The target is an archaeal Coenzyme Q-binding protein COQ10 START domain-containing protein.

Target sequence: MVTIVEIRDVDASADEVWDIVSDVDKDPEYWNGLASIRNTRREGNLIEREVVVVFMGRKGTQRIELVPKKLIQLTMIDGPLRGSREIRLVPLGAKRTKIEVSWDIQFSAIPDFAQGFVRSRLEEGTREALDRIAKAAQARRG

Starting nanobody, numbered sequentially along its chain: QVQLVESGGGLVQAEGSLRLSCLVSGDISRINSMGWYRQAPGKQREFVARIFRDGYTIYADSVRGRFTISKDNSKKTLYLQMGSLQPEDTAVYYCRLLSFNDYWGQGTQVTVSS

Modelled complex:
């Protein structure tokens, strides 16, 4: 079981950041571990989807809950990772937002000797996603 | 495995108050977030409130200002203080604990009469 937390302060309002992160159909543009997605059910703020991850084309299923302007909860039901990812938006001011990404996961298919390397790649991938999100949010509003 | 037991539900008049409790069978100090959801008859289960490990809270717009989520790590208990209750708050309320596993309680009924 692994807990990862990555934080980024962004020069955009919570609404502007939300416009980027809540468009979950564009997740492969920001999250370099996702090759493709296919929604299987969408009911308001609840989304179920199938994903293909970049690692060996492995498939997975995910459930997403949106709490508008505040939180995205992603549950990884099956696939190479099990657990959850949360994206929390905390307003720091009218034009500034803290984004916190938290992972609580288990590396189901990863041998023990490789888990440290995979953890580091996930941490770096999350920081890169936050960079892309920050740039997109700031460019759209600013 | 983690068990969640809700209590404190019941029948209350409109504008009244209730305090729900959720007893957790394990340590909650390292849980990233915990929350409350509710389901009214014929409706989907909906988000009510969440509290994070660092104490930050978020609320559904329909309850903000009326409900307060809190927790006590030493008592392994999550709370929901509900004030200014209205008939539309009538629902089964569920405690939820999010970790690498997603745990739900059995629910406690809250009924608000006019």
């Amino acid at each position: 079981m692994v807990t990862i937390v990555e934080i980024r302060d962004v020069d955009a309002s919570a609404d502007e950041v939300w416009d980027i992160v809540s468009d979950v159909d564009k997740d492969p543009e920001y999250w370099n571990g996702l090759a493709s997605i296919r929604n299987t059910r969408r009911e308001g703020n609840l989304i179920e989807r199938e994903v293909v991850v970049v690692f060996m084309g492995r498939k997975g299923t995910q459930r997403i809950e949106l709490v508008p302007k505040k939180l995205i909860q992603l549950t990884m039901i099956d696939g190479p990772l099990r657990g959850s990812r949360e994206i929390r938006l905390v307003p720091l001011g009218a034009k500034r937002t803290k984004i916190e990404v938290s992972w609580d996961i288990q590396f189901s298919a990863i041998p023990d000797f490789a888990q440290g390397f995979v953890r580091s790649r996930l941490e770096e991938g999350t920081r890169e996603a936050l960079d892309r999100i920050a740039k997109a949010a700031q460019a759209r509003r600013g | 495995q983690v068990q969640l037991v809700e209590s404190g539900g019941g029948l209350v008049q409109a504008e009244g108050s209730l305090r729900l409790s959720c007893l957790v069978s394990g340590d909650i100090s390292r849980i990233n977030s915990m929350g409350w959801y509710r389901q009214a008859p014929g409706k989907q289960r909906e988000f009510v409130a969440r509290i994070f490990r660092d104490g930050y809270t978020i609320y559904a717009d329909s309850v903000r200002g009326r409900f307060t989520i809190s927790k006590d790590n030493s008592k392994k208990t999550l709370y929901l203080q509900m004030g200014s209750l209205q008939p539309e708050d009538t629902a089964v309320y569920y405690c939820r604990l999010l970790s690498f596993n997603d745990y739900w309680g059995q629910g406690t009924q809250v009924t608000v009469s006019s």

All structures and binding effects here come from computation, not from experiment.

The first mutant, p.Arg96Lys with p.Phe100Leu, is predicted to bind far worse than the starting design, our initial incumbent. In the binder's CDR3, Arg96 forms a salt bridge with target Glu65, and Phe100 rests against target Met1 and Ile105. Both substitutions look conservative, yet the mutant has no reliable binding pose, so there are no new contacts to inspect.

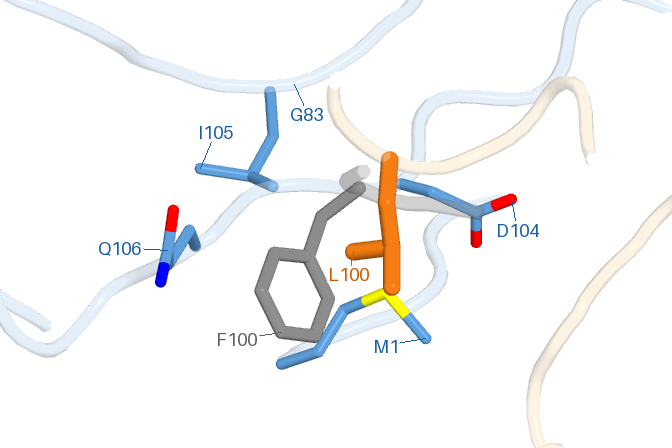
p.Phe100Leu near target Met1 and Ile105, with the old side chain gray, the new one orange and target residues blue. In every panel, a dashed line is a polar contact in that particular model; only those that persist from model to model count as bonds in the text.

With p.Phe52Tyr and p.Leu98Asn, predicted binding is much worse. The binder's Phe52, in CDR2, lies against target Leu71 and Arg88, while its Leu98, in CDR3, touches target Gln73. Both positions become more polar, and the pose is too uncertain to show which matters.

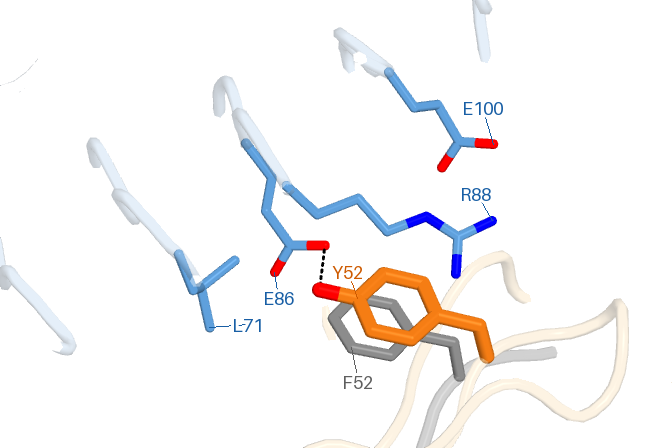
p.Phe52Tyr beside target Leu71, Glu86, Arg88 and Glu100.

Pairing p.Phe52His with p.Ser99Arg also gives a mutant predicted to bind far worse. Histidine offers target Leu71 a smaller, more polar ring. Binder Ser99 makes a backbone hydrogen bond with target Ser84, which arginine could in principle keep, but no dependable pose emerges.

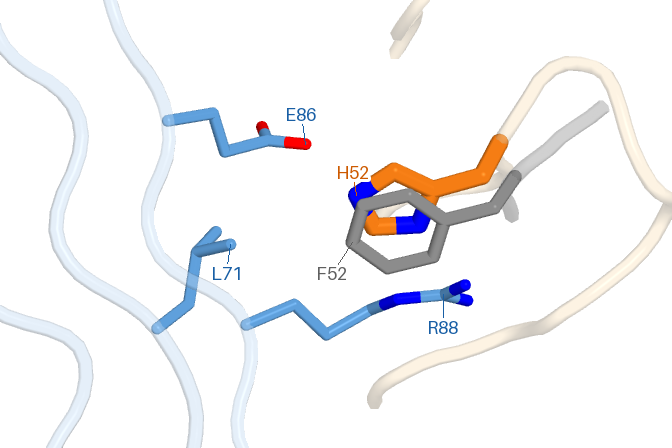
p.Phe52His beside target Leu71, Glu86 and Arg88.

Next come p.Asn32Tyr and p.Phe100Tyr, together predicted to bind much worse. Binder Asn32, in CDR1, hydrogen bonds with target Glu86, and a bulky ring may not fit there. The other tyrosine brings a hydroxyl toward a nonpolar contact. Without a trustworthy pose, both explanations are guesses.

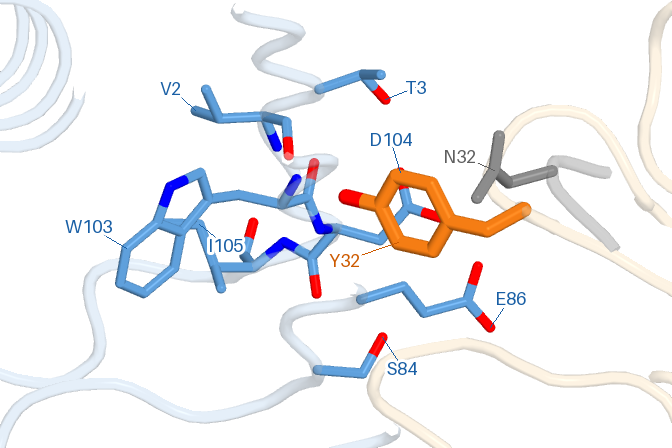
p.Asn32Tyr, overlaid on the incumbent's pose, near target Ser84, Glu86 and Asp104.

The mutant carrying p.Arg50Leu and p.Tyr56Leu is expected to bind far worse. In the binder's CDR2, Arg50 forms salt bridges with target Glu65 and Glu86, hydrogen bonds with Gln73 and touches Leu71, while Tyr56 covers target Arg88 and Val90. Leucine cannot replace the arginine's polar interactions, a plausible reason that no clear pose remains.

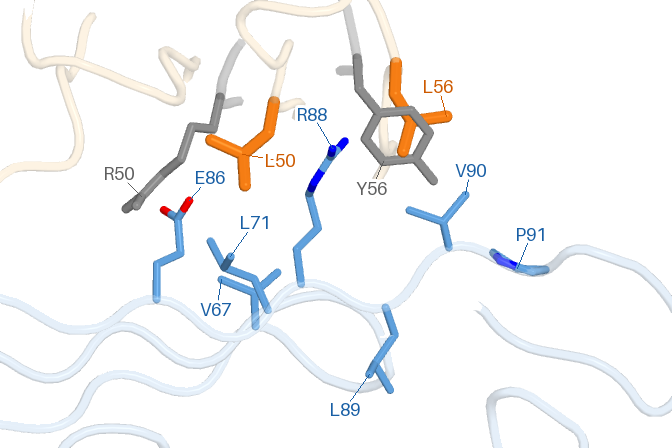
p.Arg50Leu and p.Tyr56Leu with target Leu71, Glu86, Arg88 and Val90.

Combining p.Phe52Tyr with p.Ser99Leu yields far worse predicted binding, with the pose unresolved. Tyrosine at binder position 52 has now fared badly with two different partners. Its hydroxyl may be unwelcome by target Leu71 and Arg88, though it has not been tested alone.

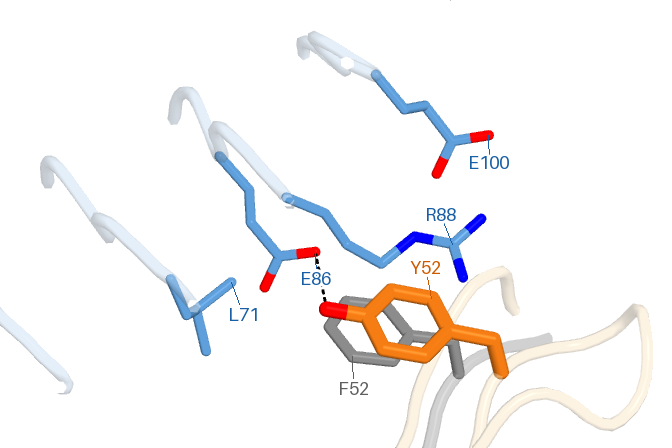
p.Phe52Tyr among target Leu71, Glu86, Arg88 and Glu100.

With p.Asp54Leu and p.Phe100Asp, the nanobody is predicted to bind much worse. Its Asp54, in CDR2, forms a salt bridge with target Arg88, despite the like charge of target Glu100 nearby. The mutant gives up that pairing, replaces the ring beside target Met1 with a charge, and cannot be placed with confidence.

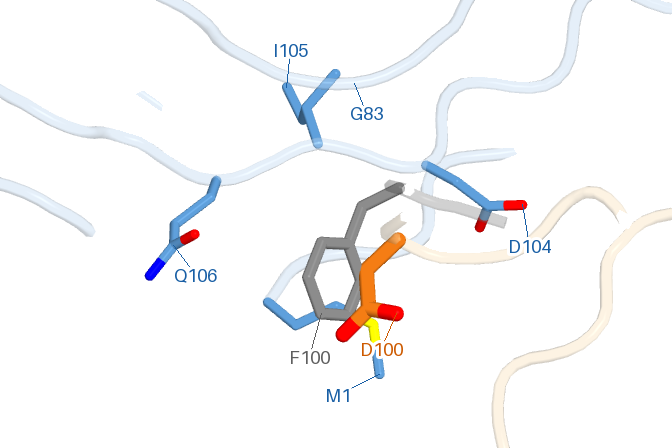
p.Phe100Asp, overlaid on the incumbent's pose, near target Met1, Asp104 and Ile105.

The pair p.Tyr56Leu and p.Tyr59Trp is predicted to bind worse. Binder Leu56 still touches target Arg88 and Val90, and Trp59 keeps the CDR2 backbone hydrogen bond to target Lys70. Elsewhere, the binder's framework Gln44 loses its hydrogen bond to target Glu43. The local contacts do not explain the decline. Since Leu56 permits a pose here, losing Arg50 was probably the greater problem earlier.

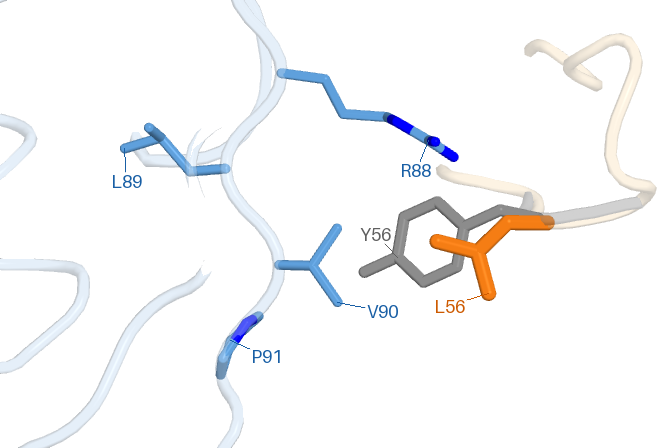
p.Tyr56Leu against target Arg88 and Val90.

For p.Ser33Asp with p.Phe52Asp, the prediction is far worse binding. Binder Ser33, in CDR1, hydrogen bonds with target Glu86, which an aspartate would be expected to repel. The second aspartate removes the ring from target Leu71. No settled pose is available to check either idea.

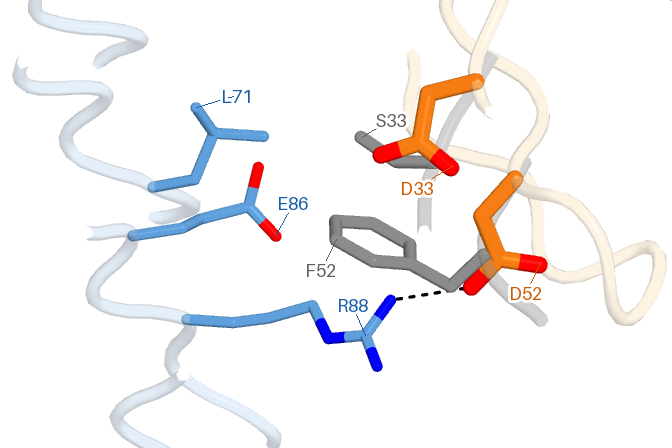
p.Phe52Asp and p.Ser33Asp near target Leu71, Glu86 and Arg88.

A mutant with p.Tyr56Arg and p.Leu98Val is predicted to bind far worse. It puts a positive charge where the binder's tyrosine met target Arg88, and shortens the side chain reaching target Gln73. Either could account for the uncertain pose.

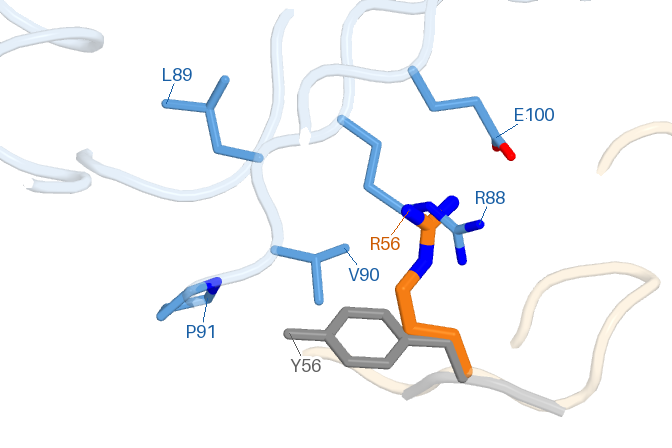
p.Tyr56Arg, overlaid on the incumbent's pose, near target Arg88, Val90 and Glu100.

Much worse binding is also predicted for p.Asp54Gln with p.Leu98Thr. Glutamine is polar but cannot form the salt bridge with target Arg88, and threonine offers target Gln73 less surface than leucine. The pose again stays undetermined.

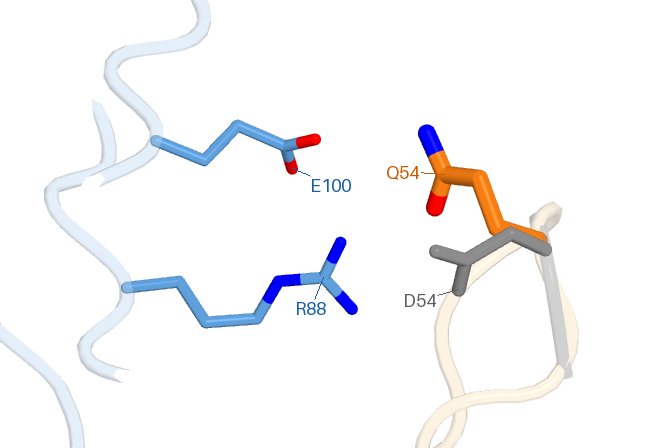
p.Asp54Gln, overlaid on the incumbent's pose, near target Arg88 and Glu100.

Together, p.Asn32Ser and p.Phe52Trp are predicted to bind far worse, with no convincing pose. Serine may fall short of target Glu86, and tryptophan may crowd Leu71 and Arg88. Larger, smaller and charged replacements for binder Phe52 have all fared poorly, suggesting a close fit, although each came with another substitution.

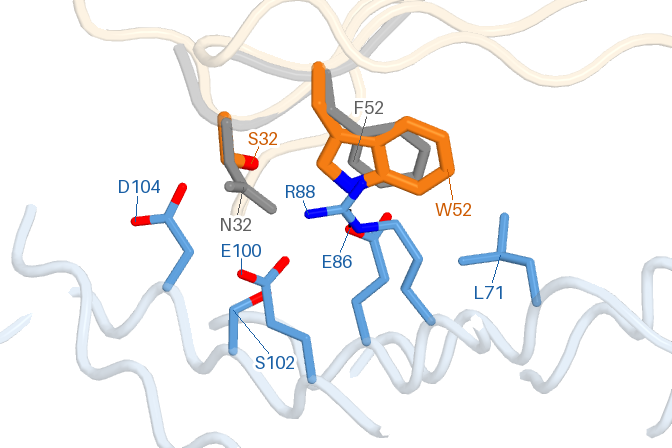
p.Phe52Trp and p.Asn32Ser near target Leu71, Glu86, Arg88 and Ser102.

The mutant with p.Leu98Asn and p.Phe100Ile is predicted to bind better and becomes the incumbent. Binder Asn98 leaves target Gln73 to touch and hydrogen bond with Asp104. Ile100 keeps target Met1 but trades Ile105 for Gly83 and Asp104. Further off, binder Asn32 switches its hydrogen bond from target Glu86 to Ser102, and framework Tyr37 switches from target Glu65 to Gln73, which binder Arg50 no longer hydrogen bonds. Binder Gln44 gains target Leu46. The interface seems to resettle broadly, so neither substitution earns sole credit. Asn98 also appeared in a much poorer mutant, showing how pairs can mislead.

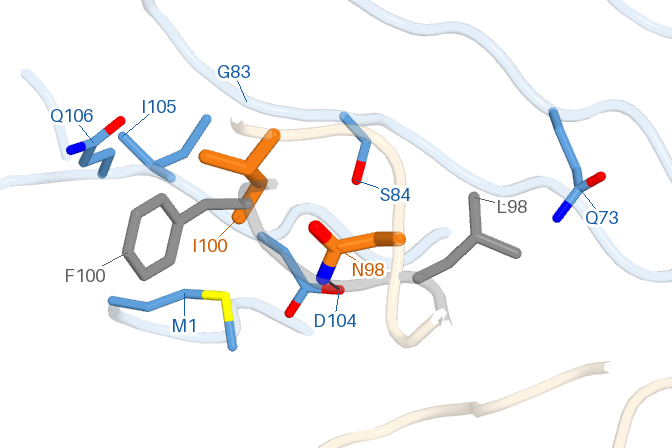
p.Phe100Ile and p.Leu98Asn near target Met1, Gln73, Gly83 and Asp104.

Adding p.Tyr56Ile and p.Ile100Lys to this incumbent makes predicted binding far worse. The binder loses its ring over target Arg88 and Val90 and puts a charge beside target Met1. Lysine might have paired with target Asp104, but no reliable pose supports that.

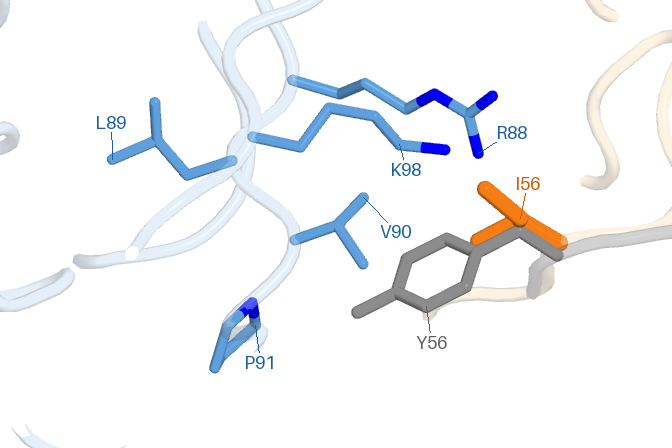
p.Tyr56Ile, overlaid on the incumbent's pose, near target Arg88, Val90 and Lys98.

With p.Asn98Leu, a reversion, and p.Ser99Leu, the nanobody is predicted to bind better, and both substitutions are kept. Binder Leu98 gives up target Asp104 to lie against Gln73 and Ser84. Position 99 exchanges a hydrogen bond with target Thr75 for contact with Met1 and a backbone hydrogen bond to Ser84. Binder Tyr37 and Arg96 regain target Glu65, and Arg96 also bonds to Gln73, while the binder's Gln44 and Arg50 lose contact with target Leu46 and Gln73, respectively. Added nonpolar surface in CDR3 may be what helps. Leu99's success here also strengthens the suspicion against its earlier partner, Tyr52.

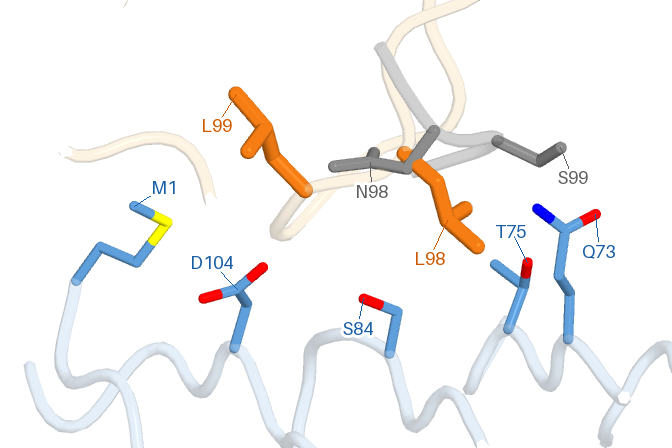
p.Ser99Leu and p.Asn98Leu, with the previous binder overlaid on the new pose, near target Met1, Gln73, Thr75 and Ser84.

Predicted binding is better with p.Tyr59Glu and p.Arg96Asn, and this mutant takes over as incumbent. Binder Glu59 retains the backbone hydrogen bond to target Lys70, whose positive charge may favor an acidic neighbor. Asn96 has no lasting target contact, surrendering arginine's bonds to target Glu65 and Gln73. Binder Tyr37 also releases Glu65, and Arg50 and Phe52 pack less against target Glu86. In exchange, framework Phe47 gains a backbone hydrogen bond to target Glu65 and contact with Leu71, and Gln44 returns to target Leu46. Closer framework packing may outweigh the lost salt bridge.

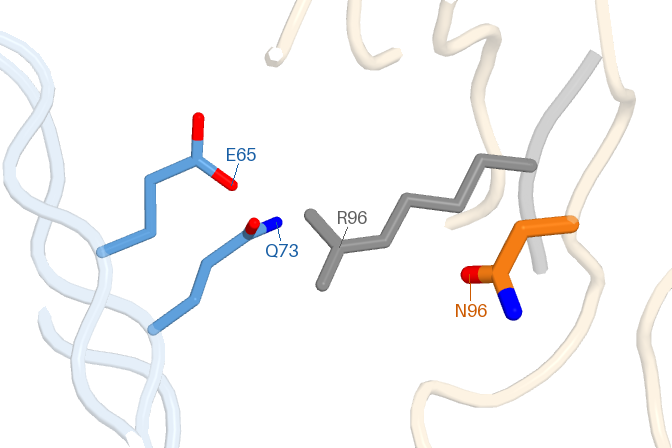
p.Arg96Asn beside target Glu65 and Gln73.

The combination of p.Ser33Ile and p.Tyr56Ile is expected to bind much worse. Isoleucine lacks the hydroxyl that binder Ser33 offers target Glu86, and the flat face that binder Tyr56 presents to target Arg88 and Val90. The pose is too doubtful to separate these losses.

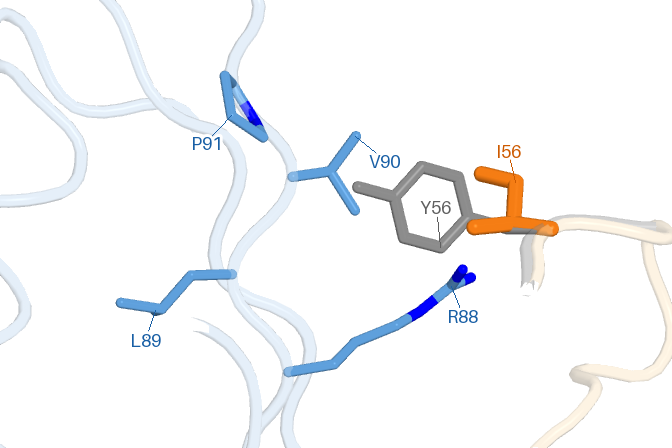
p.Tyr56Ile, overlaid on the incumbent's pose, near target Arg88 and Val90.

With p.Asp54Ser and p.Ile100Val, the mutant is predicted to bind far worse and has no well-defined pose. The binder loses the charge paired with target Arg88 and trims the side chain touching target Gly83. Every replacement of Asp54 has accompanied a large decline, suggesting that its charge matters, though none was tested alone.

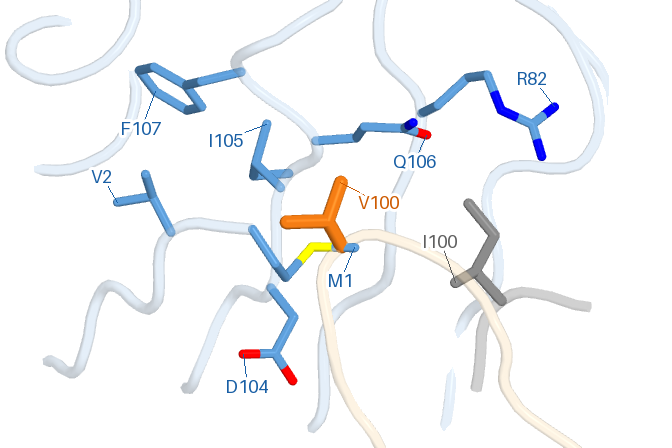
p.Ile100Val, overlaid on the incumbent's pose, near target Met1, Arg82 and Asp104.

The best design carries p.Tyr59Glu, p.Arg96Asn, p.Ser99Leu and p.Phe100Ile. It is predicted to bind far better than the start, with a confidently modelled interface.

Final sequence: QVQLVESGGGLVQAEGSLRLSCLVSGDISRINSMGWYRQAPGKQREFVARIFRDGYTIEADSVRGRFTISKDNSKKTLYLQMGSLQPEDTAVYYCNLLLINDYWGQGTQVTVSS

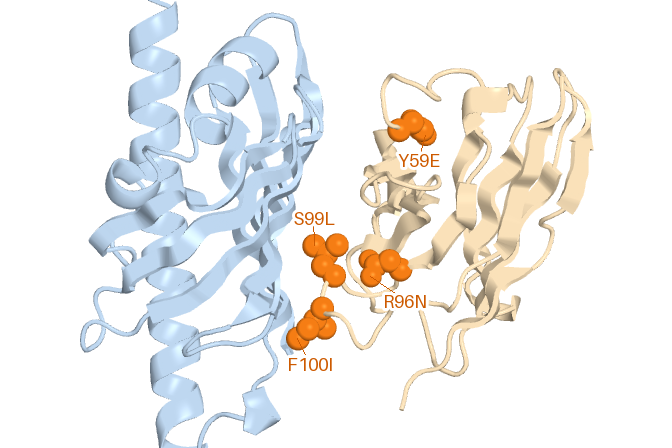
The final complex, with the target pale blue, the binder pale orange and side chains that differ from the start as orange spheres.

The predictions favor a binder that covers the target's strands with both nonpolar and charged side chains. In CDR2, they favor Phe52 and Tyr56 over target Leu71, Arg88 and Val90, flanked by Arg50 pairing with target Glu86 and Asp54 with target Arg88. Small polar residues at binder positions 32 and 33 hydrogen bond with target Ser102 and Glu86. Binder Phe47 and Ile58 add packing around target Leu71, while target Lys70 meets the binder's Asp61 side chain and Glu59 backbone.

In CDR3, the predictions favor an aliphatic run: Leu98 against target Met1 and Asp104, Leu99 against Gln73, Ser84 and Glu86, and Ile100 against Gly83. A salt bridge from binder position 96 appears dispensable. With the caution that all substitutions came in pairs, the predictions argue against replacing the rings at binder positions 52 and 56, neutralizing 50 or 54, enlarging 32 or 33, or putting a charge at 100.